The starting design is a nanobody (VHH) of 116 residues, set against a translation initiation inhibitor from Alphaproteobacteria.

Target sequence: MDDASPYKNQFLESLTVPPGTDLLMLSGVTPPIIDATVPDDTVAAYGDTETQTRGVLKDIAATLAKRGFAMKDVVKMQAFLVGDPAKGGKADFPAFSKAYLEFFGTSQNPNIPVRTRAQVTSLVWPGWLVEIEVIAAKRR

Starting design: QLQLVESGGGLVQAGGSLRLSCTASGSTRTMGWFRQGPGKEREFVAVIIVILGKTYYVDSVKGRFTISRDNAKNTLYLQMNSLKSEDTAVYYCAARALSDSKTLYWGKGTRVTVSS

Predicted structure:
Amino acid sequence: MDDASPYKNQFLESLTVPPGTDLLMLSGVTPPIIDATVPDDTVAAYGDTETQTRGVLKDIAATLAKRGFAMKDVVKMQAFLVGDPAKGGKADFPAFSKAYLEFFGTSQNPNIPVRTRAQVTSLVWPGWLVEIEVIAAKRR
Amino acid sequence: QLQLVESGGGLVQAGGSLRLSCTASGSTRTMGWFRQGPGKEREFVAVIIVILGKTYYVDSVKGRFTISRDNAKNTLYLQMNSLKSEDTAVYYCAARALSDSKTLYWGKGTRVTVSS
């Protein structure tokens, strides 16, 4: 992508996984509770899109680490977002990107995956605004 | 009205283990544990969303505490291992009834003291 693109350095168009690579596929990861004192089926229990995205990515990193992988090994991401009632029912893609760029395309992790994002009508639980699925690849 | 009864608190040496129980009088949507240490505000410890089977923990107890539930008895457990002096607190069971997601019900608490 050229430097004028608003998505420059956020995701790859394509990626080849070479032979001799272990693949780890994760199920979709949903947001952690941030406030257990409010009803668990509300956005407030999980936070806004930025907060939920950060929590999901932190949990993905922890899950990968248990299997000997790291965020630098993530080769593909699929993200589903729900419209935020506080944002006129629109998915907050900019808030997603703010949290995402804390984990990808940084000096600590310069790698970026191939990526798909979409707004969906709902996720399995009311109050969830984001769910992220990843595939990681690591040389043997 | 959801009634919650905790048990299993006591005195234990650092590095030891305790298991807390909480029995609910009816079906629950969520069940969890909070604690209040000396001079501190009540803090979240762990929660389970019953239908999802998903558990969440405060960072300071991850890897040491395990929340679990016996569905048939509406009983919540908190297995506390590798206890530290900072875990000393009154532990409260909290739950939301299946029929009323708005109200958070609380037990009377059970005291845990971790001696050095």

Numbering runs sequentially along each chain, not by an antibody scheme. The binder mainly grips target loops. Its R29, I49, I51 and L52 gather around target W125, while its L52 and K54 meet target W128 and its Y56 rests on target P32 and I33. Binder F34, F44, R96 and L104 line the target stretch from A36 to P39. Binder R29 forms salt bridges with target D40 and D41, binder D59 forms another with target K58, and binder T30 hydrogen-bonds to target D40.

Every structure and binding effect here is a prediction model's plausible guess, not a measurement.

## Step 1: Positions 52 and 56

Problem: Estimate whether L52→F/Y56→F improves, impairs or maintains binding.

Solution: It likely impairs binding severely. Binder L52 normally lies against target W125 and W128, and binder Y56 against target P32 and I33, but the variant cannot be placed reliably. Either the added bulk or the missing hydroxyl could be responsible. The start remains the working design.

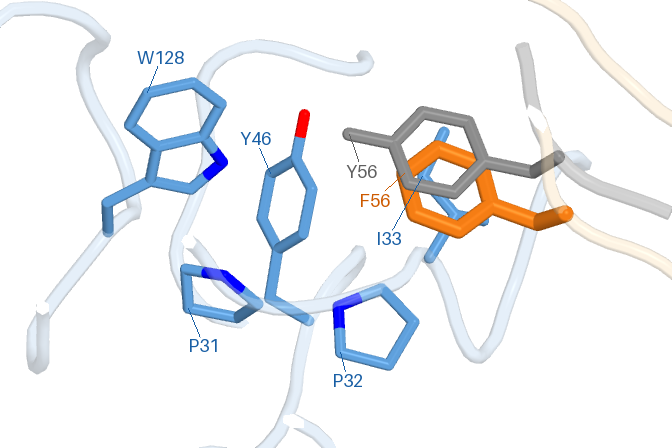
Binder Y56→F, with the old side chain gray and the new one orange, among target P32, I33 and Y46 in blue. The close-ups each come from a single predicted structure, whose polar contacts are dashed; the text goes by what most predictions agree on, which may be fewer bonds.

## Step 2: Positions 101 and 104

Problem: Does S101→R/L104→V strengthen predicted binding?

Solution: No, predicted binding gets weaker, and the pair is dropped. Binder R101 forms a salt bridge with target D41, which serine only grazes, but the shorter V104 loses leucine's steady contact with target T37. The new charge pair may not repay the lost packing.

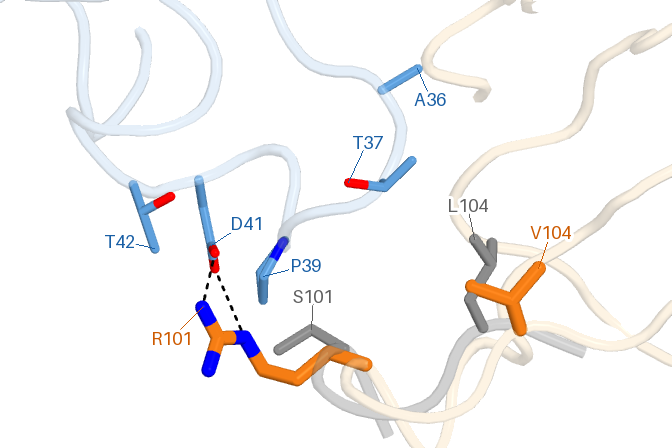
Binder S101→R/L104→V near target T37, P39 and D41.

## Step 3: Positions 101 and 104

Problem: Should S101→T/L104→I be considered a downgrade from the working design?

Solution: Yes, it is a predicted downgrade and is not kept. Binder T101 still just brushes target P39 and D41, and binder I104 still meets target T37, so the contacts do not explain the decline.

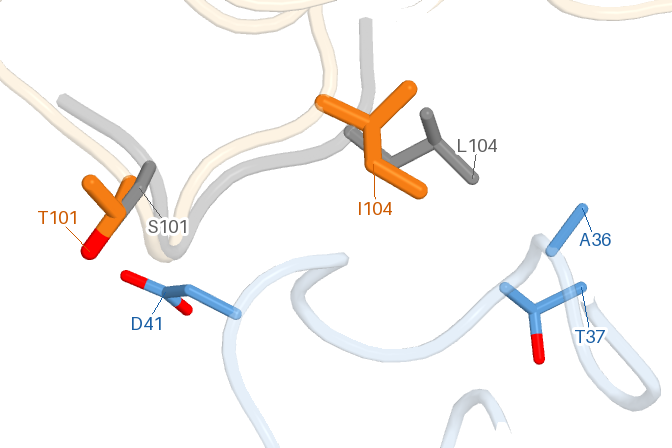
Binder S101→T/L104→I near target A36, T37 and D41.

## Step 4: Positions 52 and 96

Problem: What is L52→S/R96→K likely to do to binding?

Solution: Likely diminish it greatly. No dependable complex emerges. In the working design, which stands, binder R96 hydrogen-bonds to the backbone of target T37 and V38. Lysine keeps the charge but may not reproduce those bonds, while serine offers the target tryptophans little nonpolar surface.

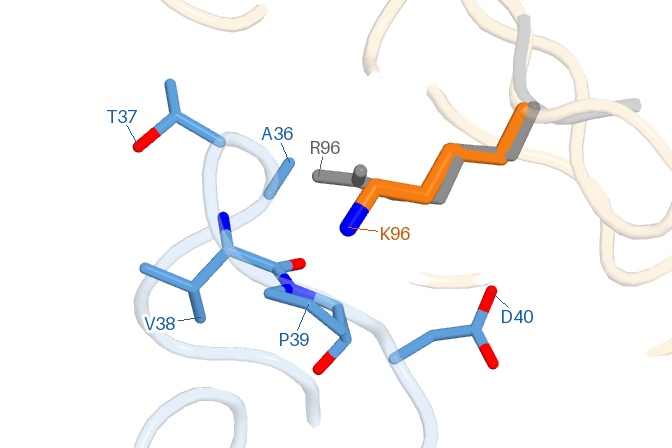
Binder R96→K, overlaid on the earlier design's pose, beside target A36 through D40.

## Step 5: Positions 47 and 56

Problem: True or false: V47→L/Y56→I strengthens predicted binding.

Solution: False; predicted binding gets much weaker, and neither mutation is kept. The variant's placement is uncertain. Binder V47 only skims target I33, whereas binder Y56 covers target P32 and I33, so losing the ring is a plausible cause.

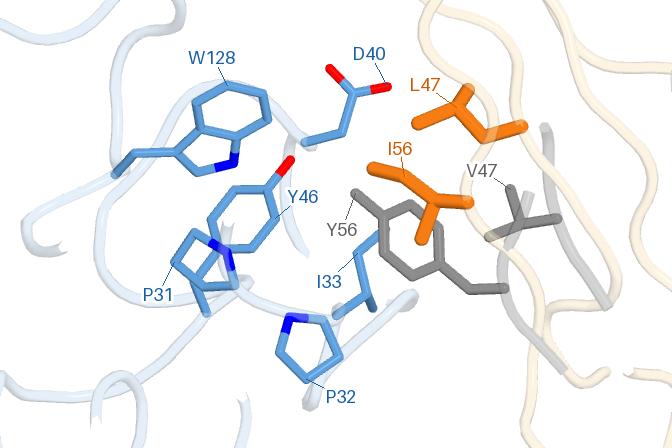
Binder V47→L/Y56→I near target P32, I33 and D40.

## Step 6: Positions 56 and 104

Problem: Evaluate the effect of Y56→Q/L104→K on predicted affinity.

Solution: Predicted affinity decreases sharply, so the working design stays. Binder Q56 keeps tyrosine's packing partners and bonds to the target I33 backbone. Binder K104 trades packing on target T37 for a bond to the target A36 backbone, and binder S101 bonds to target D41. However, binder R29, F34 and I51 lose their respective links to target D40, T37 and W125. The new hydrogen bonds apparently cannot offset a disturbed fit.

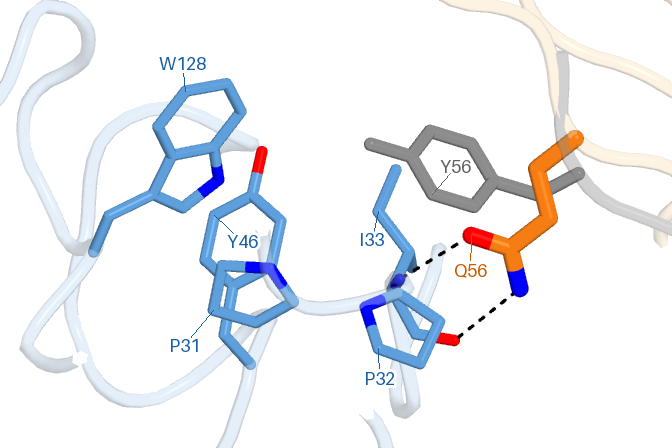
Binder Y56→Q near target P32, I33 and Y46.

## Step 7: Positions 30 and 47

Problem: Estimate whether T30→V/V47→W improves, impairs or maintains binding.

Solution: It likely improves binding, and both mutations enter the working design. Binder W47 presses against target I33 and A36, where valine hardly reaches. Binder V30 still touches target D40 but gives up the hydrogen bond. Binder F44 also gains target I33, and binder R96 bonds to the target A36 backbone. The large indole plausibly fills spare room.

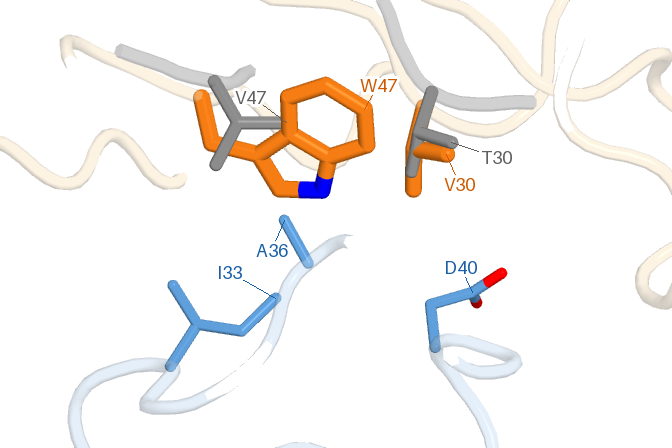
Binder T30→V/V47→W near target I33, A36 and D40.

## Step 8: Positions 52 and 54

Problem: Does L52→S/K54→R strengthen predicted binding?

Solution: No, predicted binding gets far weaker, and the pair is discarded. In the working design, binder L52 nestles among target V124, W125 and W128, and binder K54 hydrogen-bonds to target T30. The variant finds no convincing position, perhaps because small, polar serine suits that hydrophobic patch poorly.

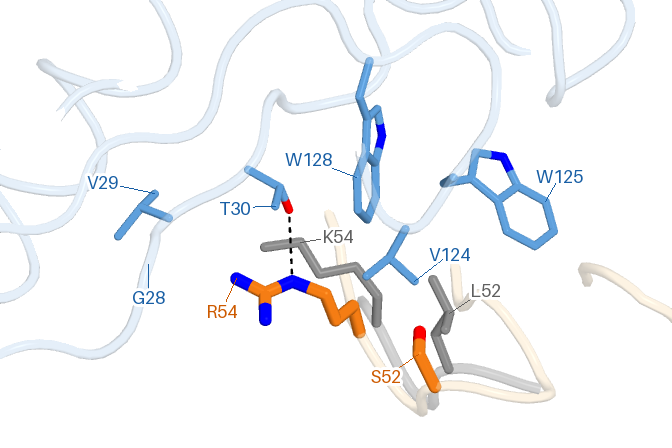
Binder L52→S/K54→R near target T30, V124, W125 and W128.

## Step 9: Positions 30 and 56

Problem: Is V30→K/Y56→N a downgrade from the working design?

Solution: Yes, a steep predicted downgrade, which is not adopted. The model cannot settle on a complex. Asparagine may cover target P32 and I33 less well than tyrosine, and lysine, despite its complementary charge, may not fit where valine meets target D40.

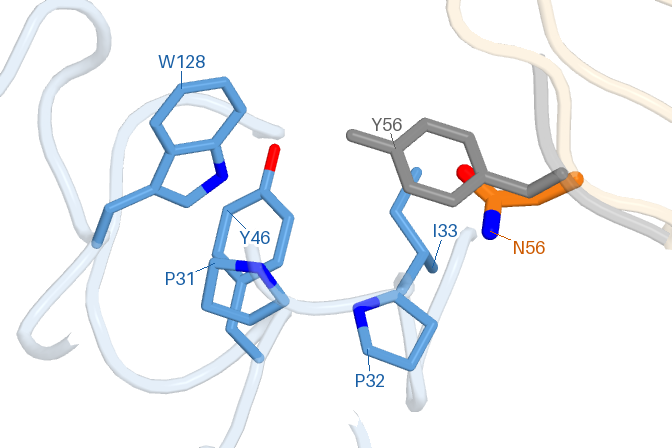
Binder Y56→N near target P32, I33 and Y46.

## Step 10: Positions 52 and 96

Problem: What is L52→W/R96→W likely to do to binding?

Solution: Likely diminish it drastically, so the working design is unchanged. No trustworthy arrangement results. Tryptophan may crowd leucine's place beside target V124, W125 and W128, and it lacks the multiple donors with which arginine bonds to the target backbone from A36 to V38.

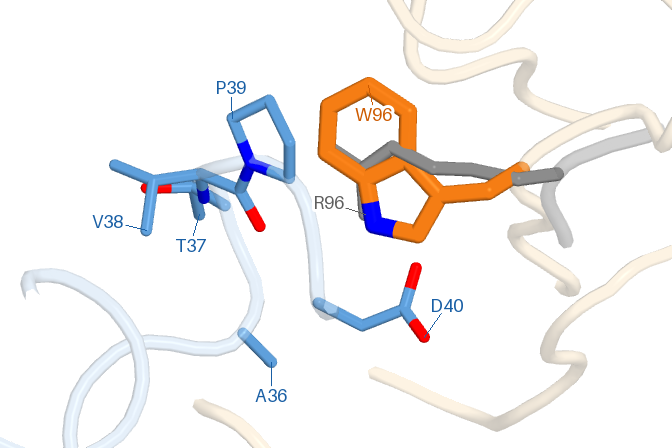
Binder R96→W beside target A36 through D40.

## Step 11: Positions 51 and 54

Problem: True or false: I51→L/K54→R strengthens predicted binding.

Solution: True, predicted binding improves, and both mutations carry forward. Binder L51 touches target W125 as isoleucine does. Binder R54 keeps the hydrogen bond to target T30 and adds bonds to the backbone of target T30 and P31, which probably explains the gain. This also points to L52→S as the trouble in step 8.

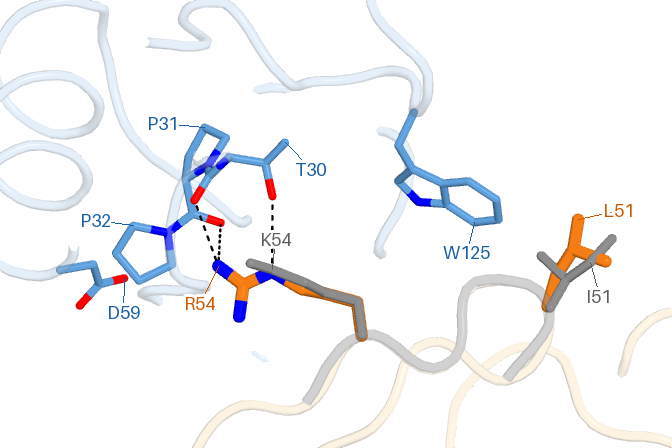
Binder I51→L/K54→R near target T30, P31 and W125.

## Step 12: Positions 54 and 96

Problem: Evaluate the effect of R54→L/R96→V on predicted affinity.

Solution: Predicted affinity falls steeply, and both arginines stay. The variant has no reliable binding mode. Nonpolar side chains cannot replace the hydrogen bonds to target T30, P31 and A36 through V38, so two anchors presumably go at once.

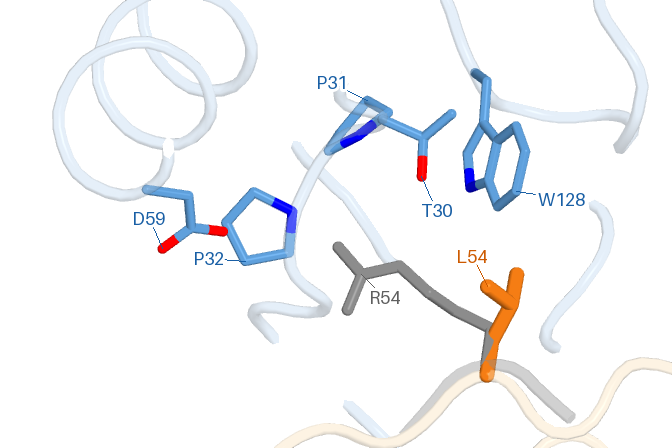
Binder R54→L, overlaid on the earlier design's pose, near target T30, P31 and W128.

## Step 13: Positions 56 and 96

Problem: Estimate whether Y56→M/R96→N improves, impairs or maintains binding.

Solution: It likely impairs binding heavily and is set aside. The variant's geometry is unresolved. Methionine lacks the flat ring that lies on target P32 and I33, and asparagine may be too short to span the target backbone from A36 to V38.

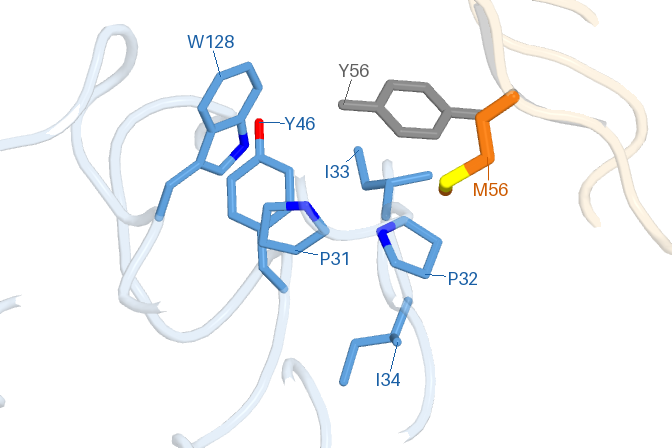
Binder Y56→M, overlaid on the earlier design's pose, near target P32, I33 and Y46.

## Step 14: Positions 47 and 51

Problem: Does W47→V/L51→F strengthen predicted binding?

Solution: No, predicted binding gets much weaker, and the working design holds. Binder V47 loses tryptophan's contact with target A36 and scarcely reaches target I33, while binder F51 stays on target W125. Binder R96 gains target P39, but binder F44, L52 and R54 lose their respective links to target I33, V124 and P31. This fits a need for bulk at 47, though F51 may contribute.

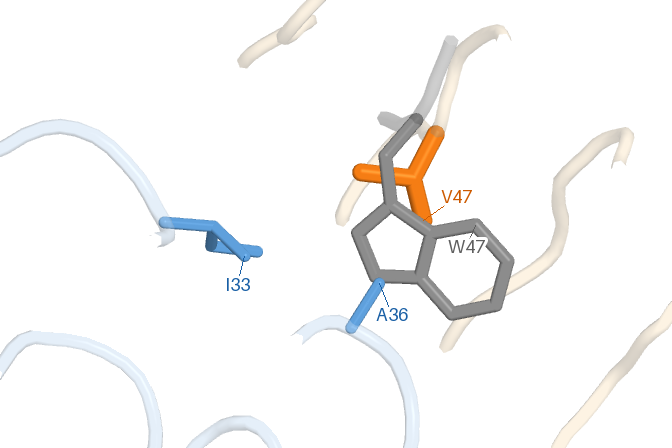
Binder W47→V near target I33 and A36.

## Step 15: Positions 30 and 31

Problem: Should V30→T/M31→A be considered a downgrade from the working design?

Solution: No, it is a predicted upgrade, and both mutations are kept. Binder T30 regains its hydrogen bond to target D40 and also touches target W125. Neither side chain at binder position 31 contacts the target steadily, so any effect there is probably indirect. Binder W47 now bonds to target D40, binder R29 trades its salt bridge to that aspartate for packing on target W125, and binder R54 meets target W128. These gains seem to outweigh the lost packing of binder L51 and R96 on target W125 and V38, respectively.

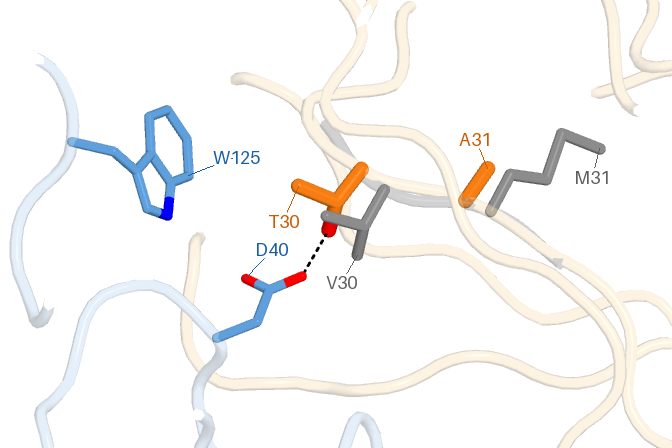
Binder V30→T/M31→A near target D40 and W125.

## The resulting design

The best design carries M31→A/V47→W/I51→L/K54→R, with binder position 30 back at threonine. It is predicted to bind far better than the start, and its interface is modelled with confidence.

Final sequence: QLQLVESGGGLVQAGGSLRLSCTASGSTRTAGWFRQGPGKEREFVAWIIVLLGRTYYVDSVKGRFTISRDNAKNTLYLQMNSLKSEDTAVYYCAARALSDSKTLYWGKGTRVTVSS

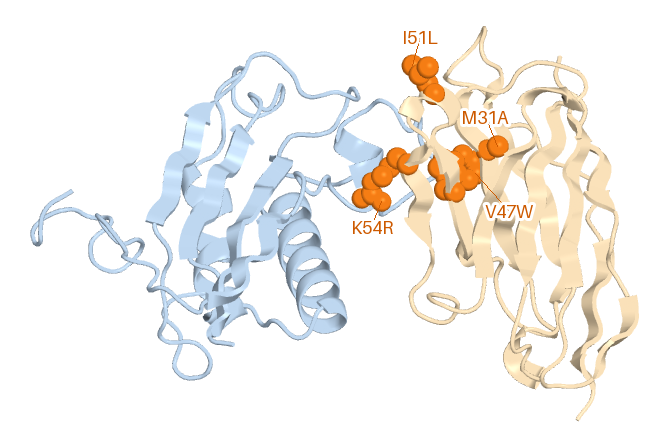
The whole final complex, with the target pale blue, the binder pale orange and side chains that differ from the start as orange spheres.

The predictions favor a binder that combines hydrophobic cover with hydrogen bonds to the target's loops. Binder I49 and L52 cover the patch around target W125, while the aromatic binder residues F34, F44, W47 and Y56 cover target P32, I33, A36 and T37. Long hydrogen-bond donors, binder R54 and R96, reach the target backbone at T30 and from A36 to V38. Acidic target D40 and D41 are met by positive charges and donors from binder R29, T30, W47, R96 and S101.

The predictions disfavor replacing binder L52, Y56 or R96, even conservatively, shrinking W47, making position 54 nonpolar, or altering S101 and L104. Because every mutation comes paired with another, each of these single-position preferences remains an inference.